Engineer: The target is an ATP-dependent DNA ligase from Amycolatopsis, possibly just one domain: MSERRPAFVLHEHWRPRHHFDLRLEEDGVLRSWAVPRGLPPDPAENRLAVAVPDHALDHLAYEDETKKVADTGWWEEHDRTAKRILFTLHGRAGAVRYALIRTARDWLLHRTQDQPTP

The starting binder is a nanobody, numbered sequentially along its chain: QVQLVESGGGLVQAGGSLRLSCAASGSISNDNLMGWYRQAPGKERELVAAIIFGRSTYYADSVKGRFTISRDNAKNTVYLQMNSLKPEDTAVYYCNFVDINSTSTKPSEYNYWGKGTPVTVSS

The two are predicted to dock like this:
């Protein structure tokens, strides 16, 4: 049984307005959240994450005039409940750990205090 | 079960301030999210501000810099300080509690709402 690192992509998108999309490979699709303000830079402030429909895996490298790959790599899950997904993104600049936390209607994306060492 | 009691709403002139309070009681888990939603007539209920783990915050763009959420963890009470109020802030404000450690998939078992406190900002 070979082990595989599931991919992620962070798209930056300018239509209809400037925003970001975080996409995580899982179960043969890209689980996707719109993150209008992008990934949180520190644990003190969280970012709104709005679940959107899954995308096909060929979207991982997709770009056009209004959409660019802002970051890409692989991700790993550390813990999951119905209300919280703890994970690390291994992107171009290194590894950063986050949590997606369920709100009443959407999610919040949180950068954790504890981070993996390089 | 969690019960939420809001207070502090009312009528205020534009440019004024109000402080909303929400006390949570009952079976309060350590890992929770508390926040404020608002609903203006004819609009969907929107998340205004939230506090996670008692200190990590979120604000909607429309209120950032004017509203401050805080929490007294000893009292399980969350506050929303609303400054520089505008007529477009007029809405019913609802306290919300989410038990992020719940294993239930039924919203009524992890997602709790207060009854709402009306805020009217007159020009």
């Amino acid at each position: 049984m070979s082990e595989r690192r599931p991919a992620f992509v962070l798209h930056e998108h300018w239509r209809p307005r400037h925003h970001f999309d975080l996409r995580l490979e899982e179960d043969g699709v890209l689980r996707s959240w719109a993150v209008p303000r992008g990934l949180p830079p520190d644990p003190a402030e969280n970012r709104l994450a709005v679940a959107v429909p899954d995308h096909a895996l060929d979207h991982l490298a997709y770009e056009d005039e209004t959409k660019k790959v802002a970051d890409t790599g692989w991700w790993e899950e550390h813990d999951r409940t119905a209300k919280r997904i703890l994970f690390t993104l291994h992107g171009r600049a290194g590894a950063v750990r986050y949590a997606l936390i369920r709100t009443a209607r959407d999610w919040l994306l949180h950068r954790t205090q504890d981070q993996p060492t390089p | 079960q969690v019960q939420l009691v809001e207070s502090g709403g009312g009528l205020v002139q534009a440019g004024g301030s109000l402080r909303l309070s929400c006390a949570a009681s009952g079976s309060i888990s350590n890992d929770n999210l508390m926040g404020w939603y608002r609903q203006a007539p004819g609009k969907e209920r929107e998340l205004v501000a939230a506090i996670i783990f008692g200190r990590s915050t979120y604000y909607a763009d429309s209120v950032k810099g004017r509203f401050t959420i805080s929490r007294d963890n000893a009292k399980n009470t969350v506050y929303l300080q609303m400054n520089s109020l505008k007529p477009e802030d007029t809405a019913v404000y609802y306290c919300n509690f989410v038990d992020i450690n719940s294993t239930s998939t039924k919203p009524s078992e992890y997602n709790y709402w207060g009854k709402g406190t009306p805020v009217t900002v007159s020009s």

How does it sit?

Analyst: Its CDR2 runs along the target's Pro43 to Asn46 loop, with binder Phe53 and Tyr58 against neighbouring strands. CDR3 meets target Lys83, Arg84, Ile101 and Thr103. The framework covers target Ala104 and forms salt bridges with target Arg37 and Glu45. These structures and binding effects, however believable, are computed rather than measured.

Engineer: What about mutating aspartate 31 to isoleucine, valine 98 to glycine and asparagine 101 to phenylalanine?

Analyst: That is predicted to be very harmful, leaving no reliable pose. Binder Asp31 and Asn101 give target Arg84 a salt bridge and a hydrogen bond, which nonpolar replacements cannot supply. Glycine also removes the side chain resting on target Thr103. Any of these losses could matter.

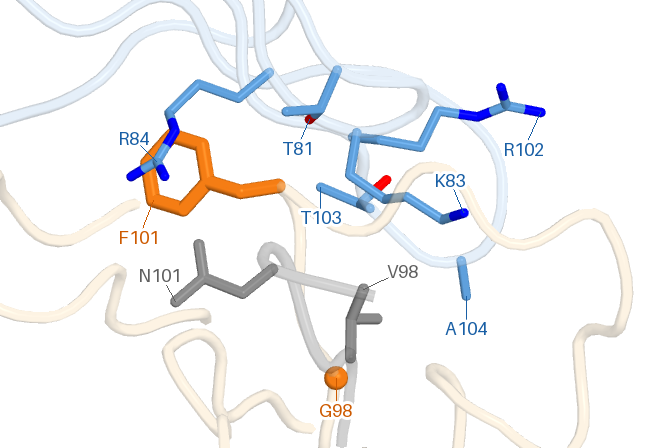
Asparagine 101 to phenylalanine and valine 98 to glycine, laid onto the earlier pose near target Arg84 and Thr103, with old side chains gray, new ones orange and target residues blue. Throughout, dashed lines are the polar contacts of just the one model drawn; the text follows the consensus of the predictions, so the two can differ.

Engineer: And serine 56 to alanine with threonine 57 to isoleucine, in CDR2?

Analyst: The pair is predicted to be severely harmful, with no dependable placement. Binder Ser56 hydrogen-bonds to target Asn46, His110 and the Pro43 backbone, and alanine lacks its hydroxyl. Binder Thr57 pairs through its backbone with target Ala44 and Asn46, which isoleucine could in principle still do, so the hydroxyl at 56 is the likelier loss.

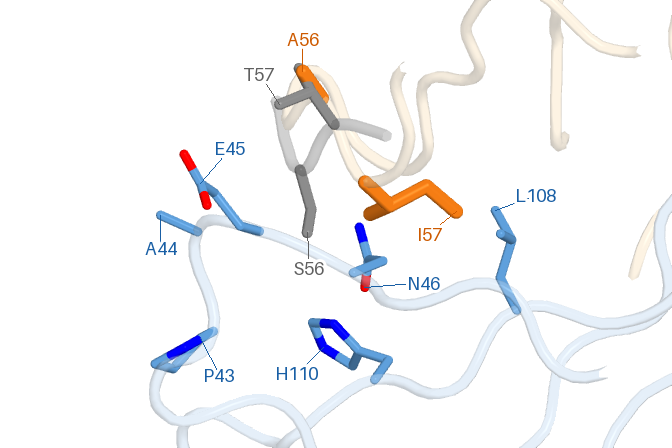
Serine 56 to alanine and threonine 57 to isoleucine, overlaid on the earlier pose beside target Pro43 to Asn46.

Engineer: How about serine 102 to glycine and tyrosine 110 to aspartate?

Analyst: This candidate is predicted to be helpful and becomes the current lead. Binder Tyr110 lies against target Lys83, whereas aspartate only grazes it, though negative charge may suit that basic patch. Position 102 stays marginal. Binder Ile100 gains contact with target Arg84, while binder Ser104 loses its backbone bond to Lys83.

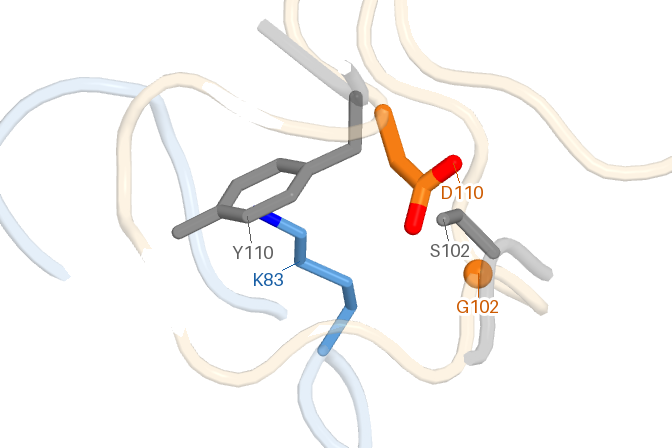
Tyrosine 110 to aspartate and serine 102 to glycine, near target Lys83.

Engineer: What of leucine 33 to glycine with proline 107 to lysine?

Analyst: A strongly harmful effect is predicted, and the binder finds no convincing position. Binder Leu33 only brushes target Ile101, Thr103 and Leu108, and binder Pro107 brushes target Lys83, so contacts explain little. Both mutations might loosen their loops, and lysine brings like charges together.

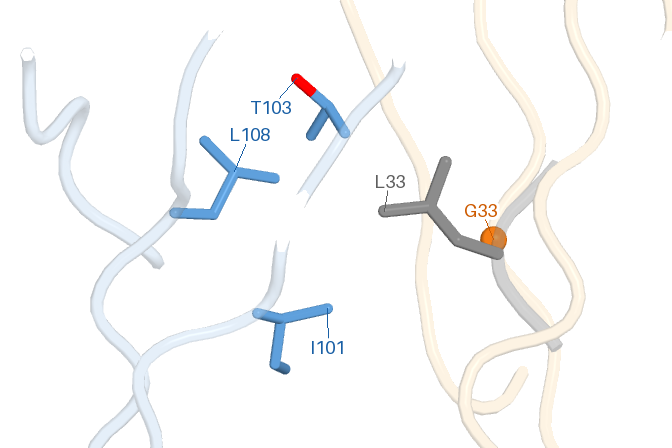
Leucine 33 to glycine, by target Ile101, Thr103 and Leu108.

Engineer: Take threonine 57 to valine, aspartate 99 to asparagine, asparagine 101 to tyrosine and glycine 102 back to serine.

Analyst: Together they are predicted to be helpful, and all carry forward. Binder Val57 keeps the backbone pairing with target Ala44 and Asn46. Binder Tyr101 trades a hydrogen bond for packing against target Arg84, whose flat charged group suits an aromatic ring. Positions 99 and 102 remain peripheral. Binder Leu33 settles onto target Thr103, although Asn46 loses hydrogen bonds from binder residues 56 and 57. No single mutation can take the credit.

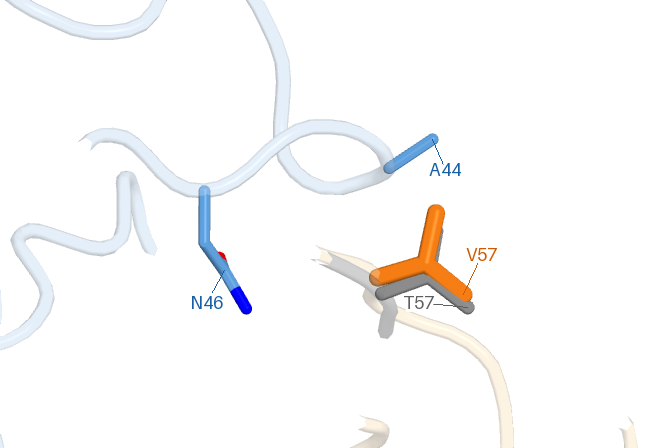
Threonine 57 to valine, alongside target Ala44 and Asn46.

Engineer: Suppose we change serine 56 to arginine and glutamate 109 to asparagine?

Analyst: That is predicted to be highly harmful, with the docking left uncertain. Arginine may be too long to fit where binder Ser56 bonds to the target's Pro43 backbone. Losing binder Glu109 also removes a negative charge near target Lys83.

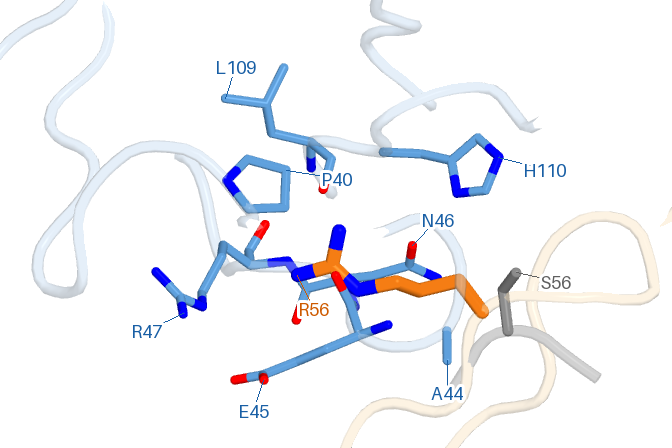
Serine 56 to arginine, placed on the earlier pose near target Ala44, Asn46 and His110.

Engineer: What about phenylalanine 53 to leucine, tyrosine 58 to phenylalanine, tyrosine 101 to phenylalanine and serine 102 to glycine?

Analyst: The set is predicted to be very harmful, and no trustworthy complex emerges. Leucine removes the ring lying against target His110. The tyrosines, one on target Asn46, Leu48 and Leu108 and the other on target Arg84, lose only their hydroxyls. Glycine at 102 appears in an earlier lead, making it a weaker suspect.

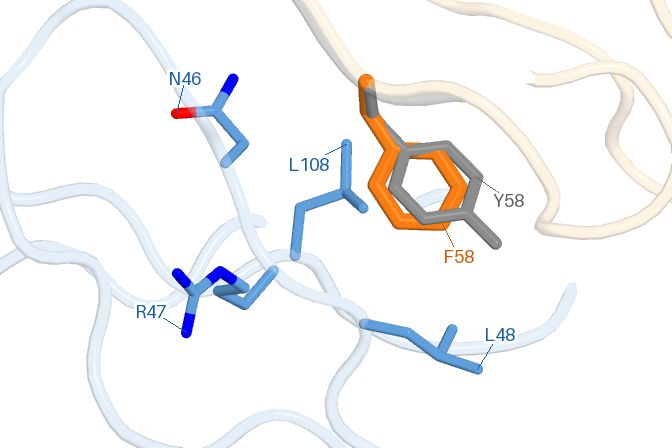
Tyrosine 58 to phenylalanine, overlaid on the earlier pose by target Asn46, Arg47, Leu48 and Leu108.

Engineer: And asparagine 96 to alanine, tyrosine 101 to asparagine and asparagine 111 to tyrosine?

Analyst: Here the prediction is severely harmful, without a settled pose. The ring against target Arg84 goes, though earlier designs dock with asparagine there. Binder Asn96 and Asn111 both skim target Ala104, and a bulky tyrosine at 111 might crowd it or target Lys83.

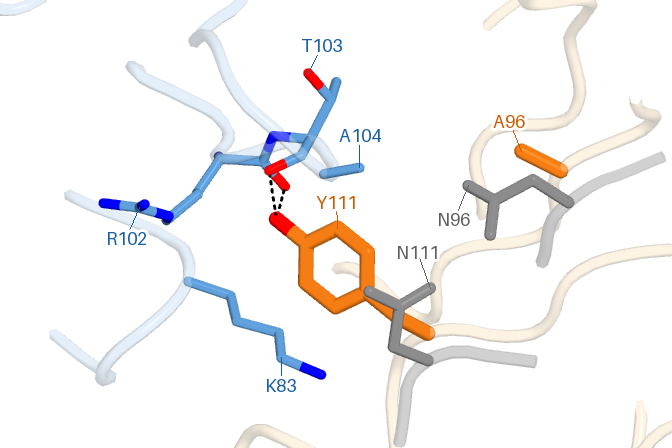
Asparagine 111 to tyrosine and asparagine 96 to alanine, near target Lys83 and Ala104.

Engineer: How does phenylalanine 53 to threonine fare with serine 104 to glycine?

Analyst: It is predicted to be strongly harmful, and the binder's placement becomes unreliable. Threonine is probably too short to replace the ring on target His110. Binder Ser104 hardly meets target Ala82, though glycine could loosen CDR3.

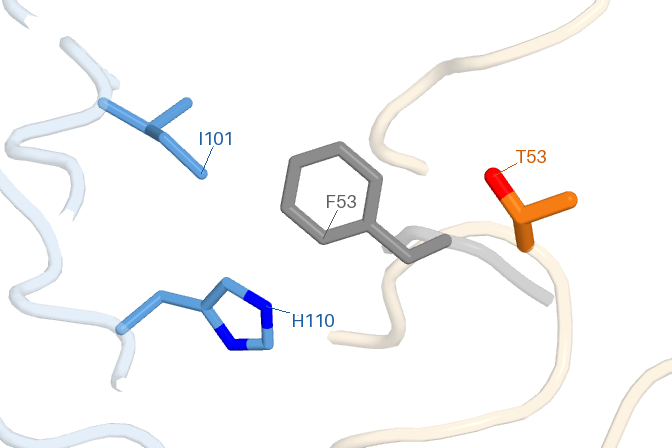
Phenylalanine 53 to threonine, beside target Ile101 and His110.

Engineer: Consider serine 56 to threonine, tyrosine 58 to valine, isoleucine 100 to tyrosine and proline 107 to glutamate.

Analyst: This combination is predicted to be highly harmful, yielding no credible arrangement. Threonine adds bulk by target Pro43, and valine covers less of target Leu48 and Leu108. Binder Ile100 fits against target Arg84 and Ile101 while its backbone bonds to target Thr81, so tyrosine may be too large. Losing proline near target Lys83 could also relax the loop.

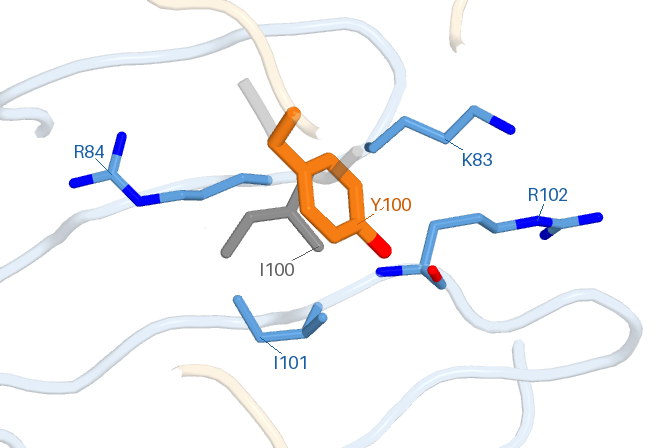
Isoleucine 100 to tyrosine, set on the earlier pose among target Lys83, Arg84 and Ile101.

Engineer: What about aspartate 31 to glutamate and asparagine 111 to aspartate?

Analyst: These are predicted to be helpful, and both join the current lead. Binder Asp111 turns a glancing contact with target Lys83 into a salt bridge, and binder Ile100 now leans on that lysine too. Position 31 has no steady target contact in either the previous lead or this candidate, so the new charge pair is the likelier cause.

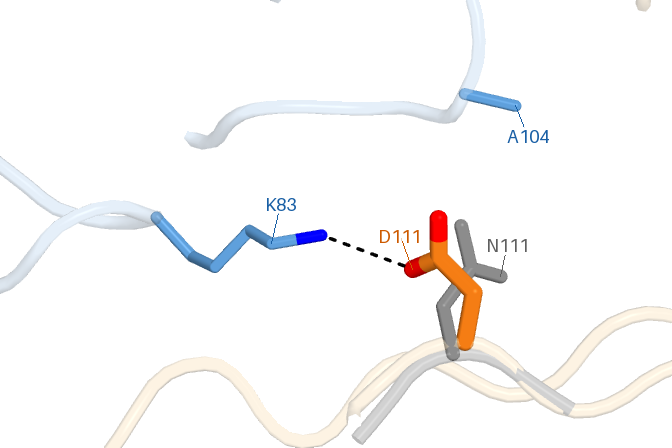
Asparagine 111 to aspartate, with target Lys83 and Ala104.

Engineer: And phenylalanine 53 to leucine, valine 57 to threonine and tyrosine 58 to phenylalanine?

Analyst: The trio is predicted to be very harmful. Binder Leu53 still reaches target His110 but loses target Ile101, and binder Leu33 comes off target Thr103. Binder Phe58 keeps the tyrosine's contacts, while binder Thr57 and Ser56 regain hydrogen bonds to target Asn46. Those bonds apparently fail to offset the lost nonpolar packing.

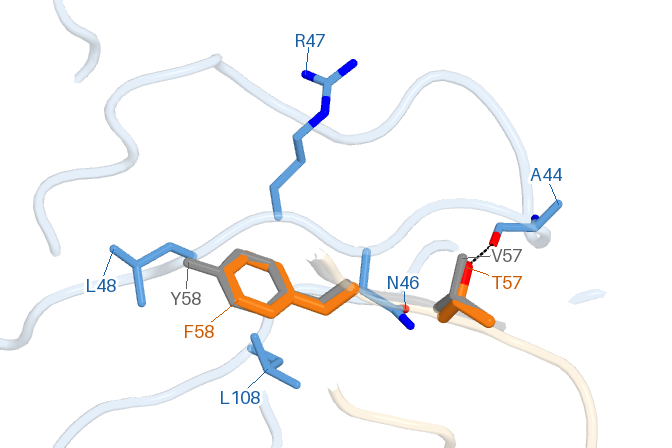
Tyrosine 58 to phenylalanine and valine 57 to threonine, near target Ala44, Asn46, Leu48 and Leu108.

Engineer: What happens with serine 56 to tryptophan and tyrosine 58 to methionine?

Analyst: They are predicted to be severely harmful, with no well-defined pose. Tryptophan probably overfills the serine's spot by target Pro43, and flexible methionine gives up the flat face against target Asn46, Leu48 and Leu108.

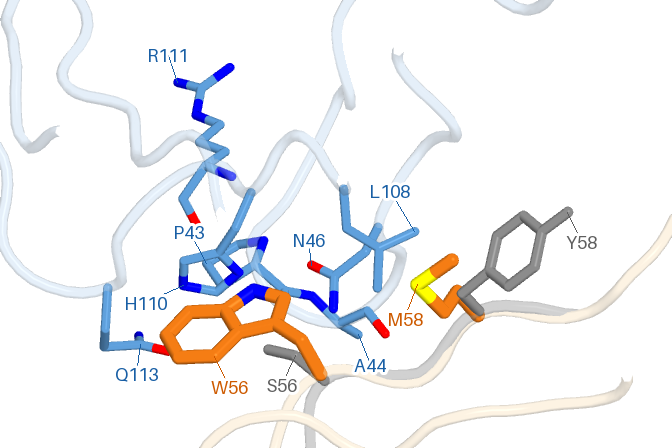
Serine 56 to tryptophan and tyrosine 58 to methionine, laid onto the earlier pose near target Pro43, Asn46 and Leu108.

Engineer: How about alanine 50 to glutamine with valine 57 to serine?

Analyst: A strongly harmful result is predicted, with the docking in doubt. Binder Ala50 just reaches target Leu108, where a longer polar side chain may fit poorly. Serine favors a strand shape less than valine does, possibly weakening the backbone pairing with target Ala44 and Asn46.

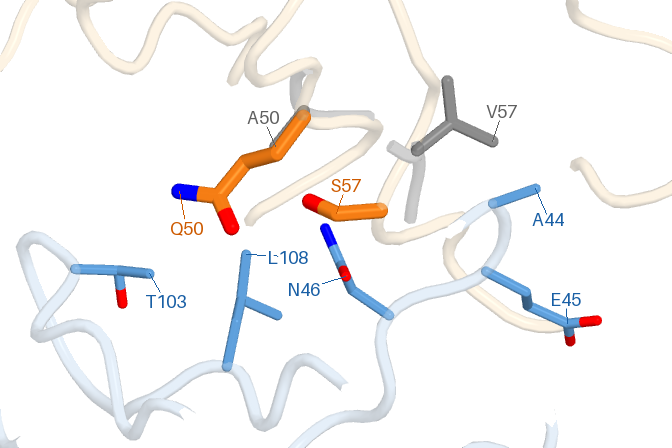
Alanine 50 to glutamine and valine 57 to serine, placed on the earlier pose by target Ala44, Asn46 and Leu108.

Engineer: And asparagine 30 to serine, isoleucine 52 to valine and tyrosine 58 to phenylalanine?

Analyst: This candidate is predicted to be helpful and takes over as the current lead. Binder Phe58 keeps its neighbours and adds target Arg47. The smaller binder Val52 leaves target Ile101 and skims Asn46, while binder Phe53 gains target Ala99 and binder Leu47 gains target Thr103, suggesting a resettled fit. Position 30 stays out of steady contact. Both earlier Phe58 candidates also carry leucine at 53, which points suspicion at that leucine.

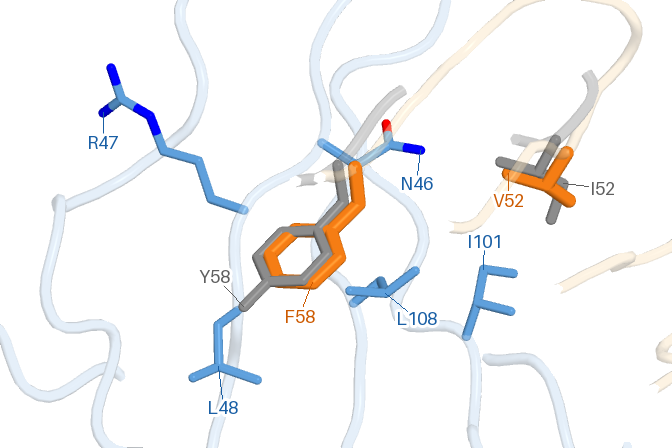
Tyrosine 58 to phenylalanine and isoleucine 52 to valine, near target Asn46, Arg47, Leu48, Ile101 and Leu108.

Engineer: Which design is best overall?

Analyst: That last candidate, predicted to be far better than the start, with a confidently modelled interface: QVQLVESGGGLVQAGGSLRLSCAASGSISSENLMGWYRQAPGKERELVAAIVFGRSVFYADSVKGRFTISRDNAKNTVYLQMNSLKPEDTAVYYCNFVNIYSTSTKPSEDDYWGKGTPVTVSS

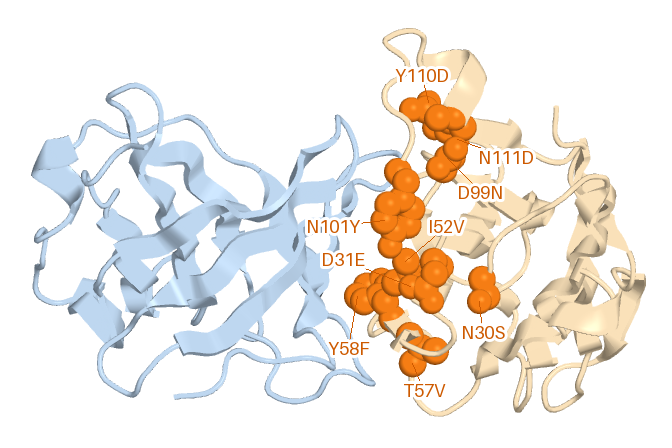
The whole final complex, with the target pale blue, the binder pale orange and side chains that differ from the start as orange spheres.

Engineer: So what does this target want from a binder?

Analyst: The predictions favor a CDR2 with small Ser56 bonding to target Pro43, Val57 pairing with the Ala44 to Asn46 backbone, and aromatic rings on either side: Phe53 on target Ala99, Ile101 and His110, and Phe58 on target Leu48 and Leu108. In CDR3, they favor Ile100 and Tyr101 against target Arg84, and acidic Asp111 opposite target Lys83.

Binder Leu33, Leu47, Tyr37 and Trp113 cover target Thr103 and Ala104, while binder Glu44, Asp61 and Lys64 complement target Arg105, Arg37 and Glu45. Since the mutations come in groups, individual effects are inferred, but the predictions argue against replacing Ser56, losing the rings at 53 and 58, or adding bulk at 50, 100 and 111.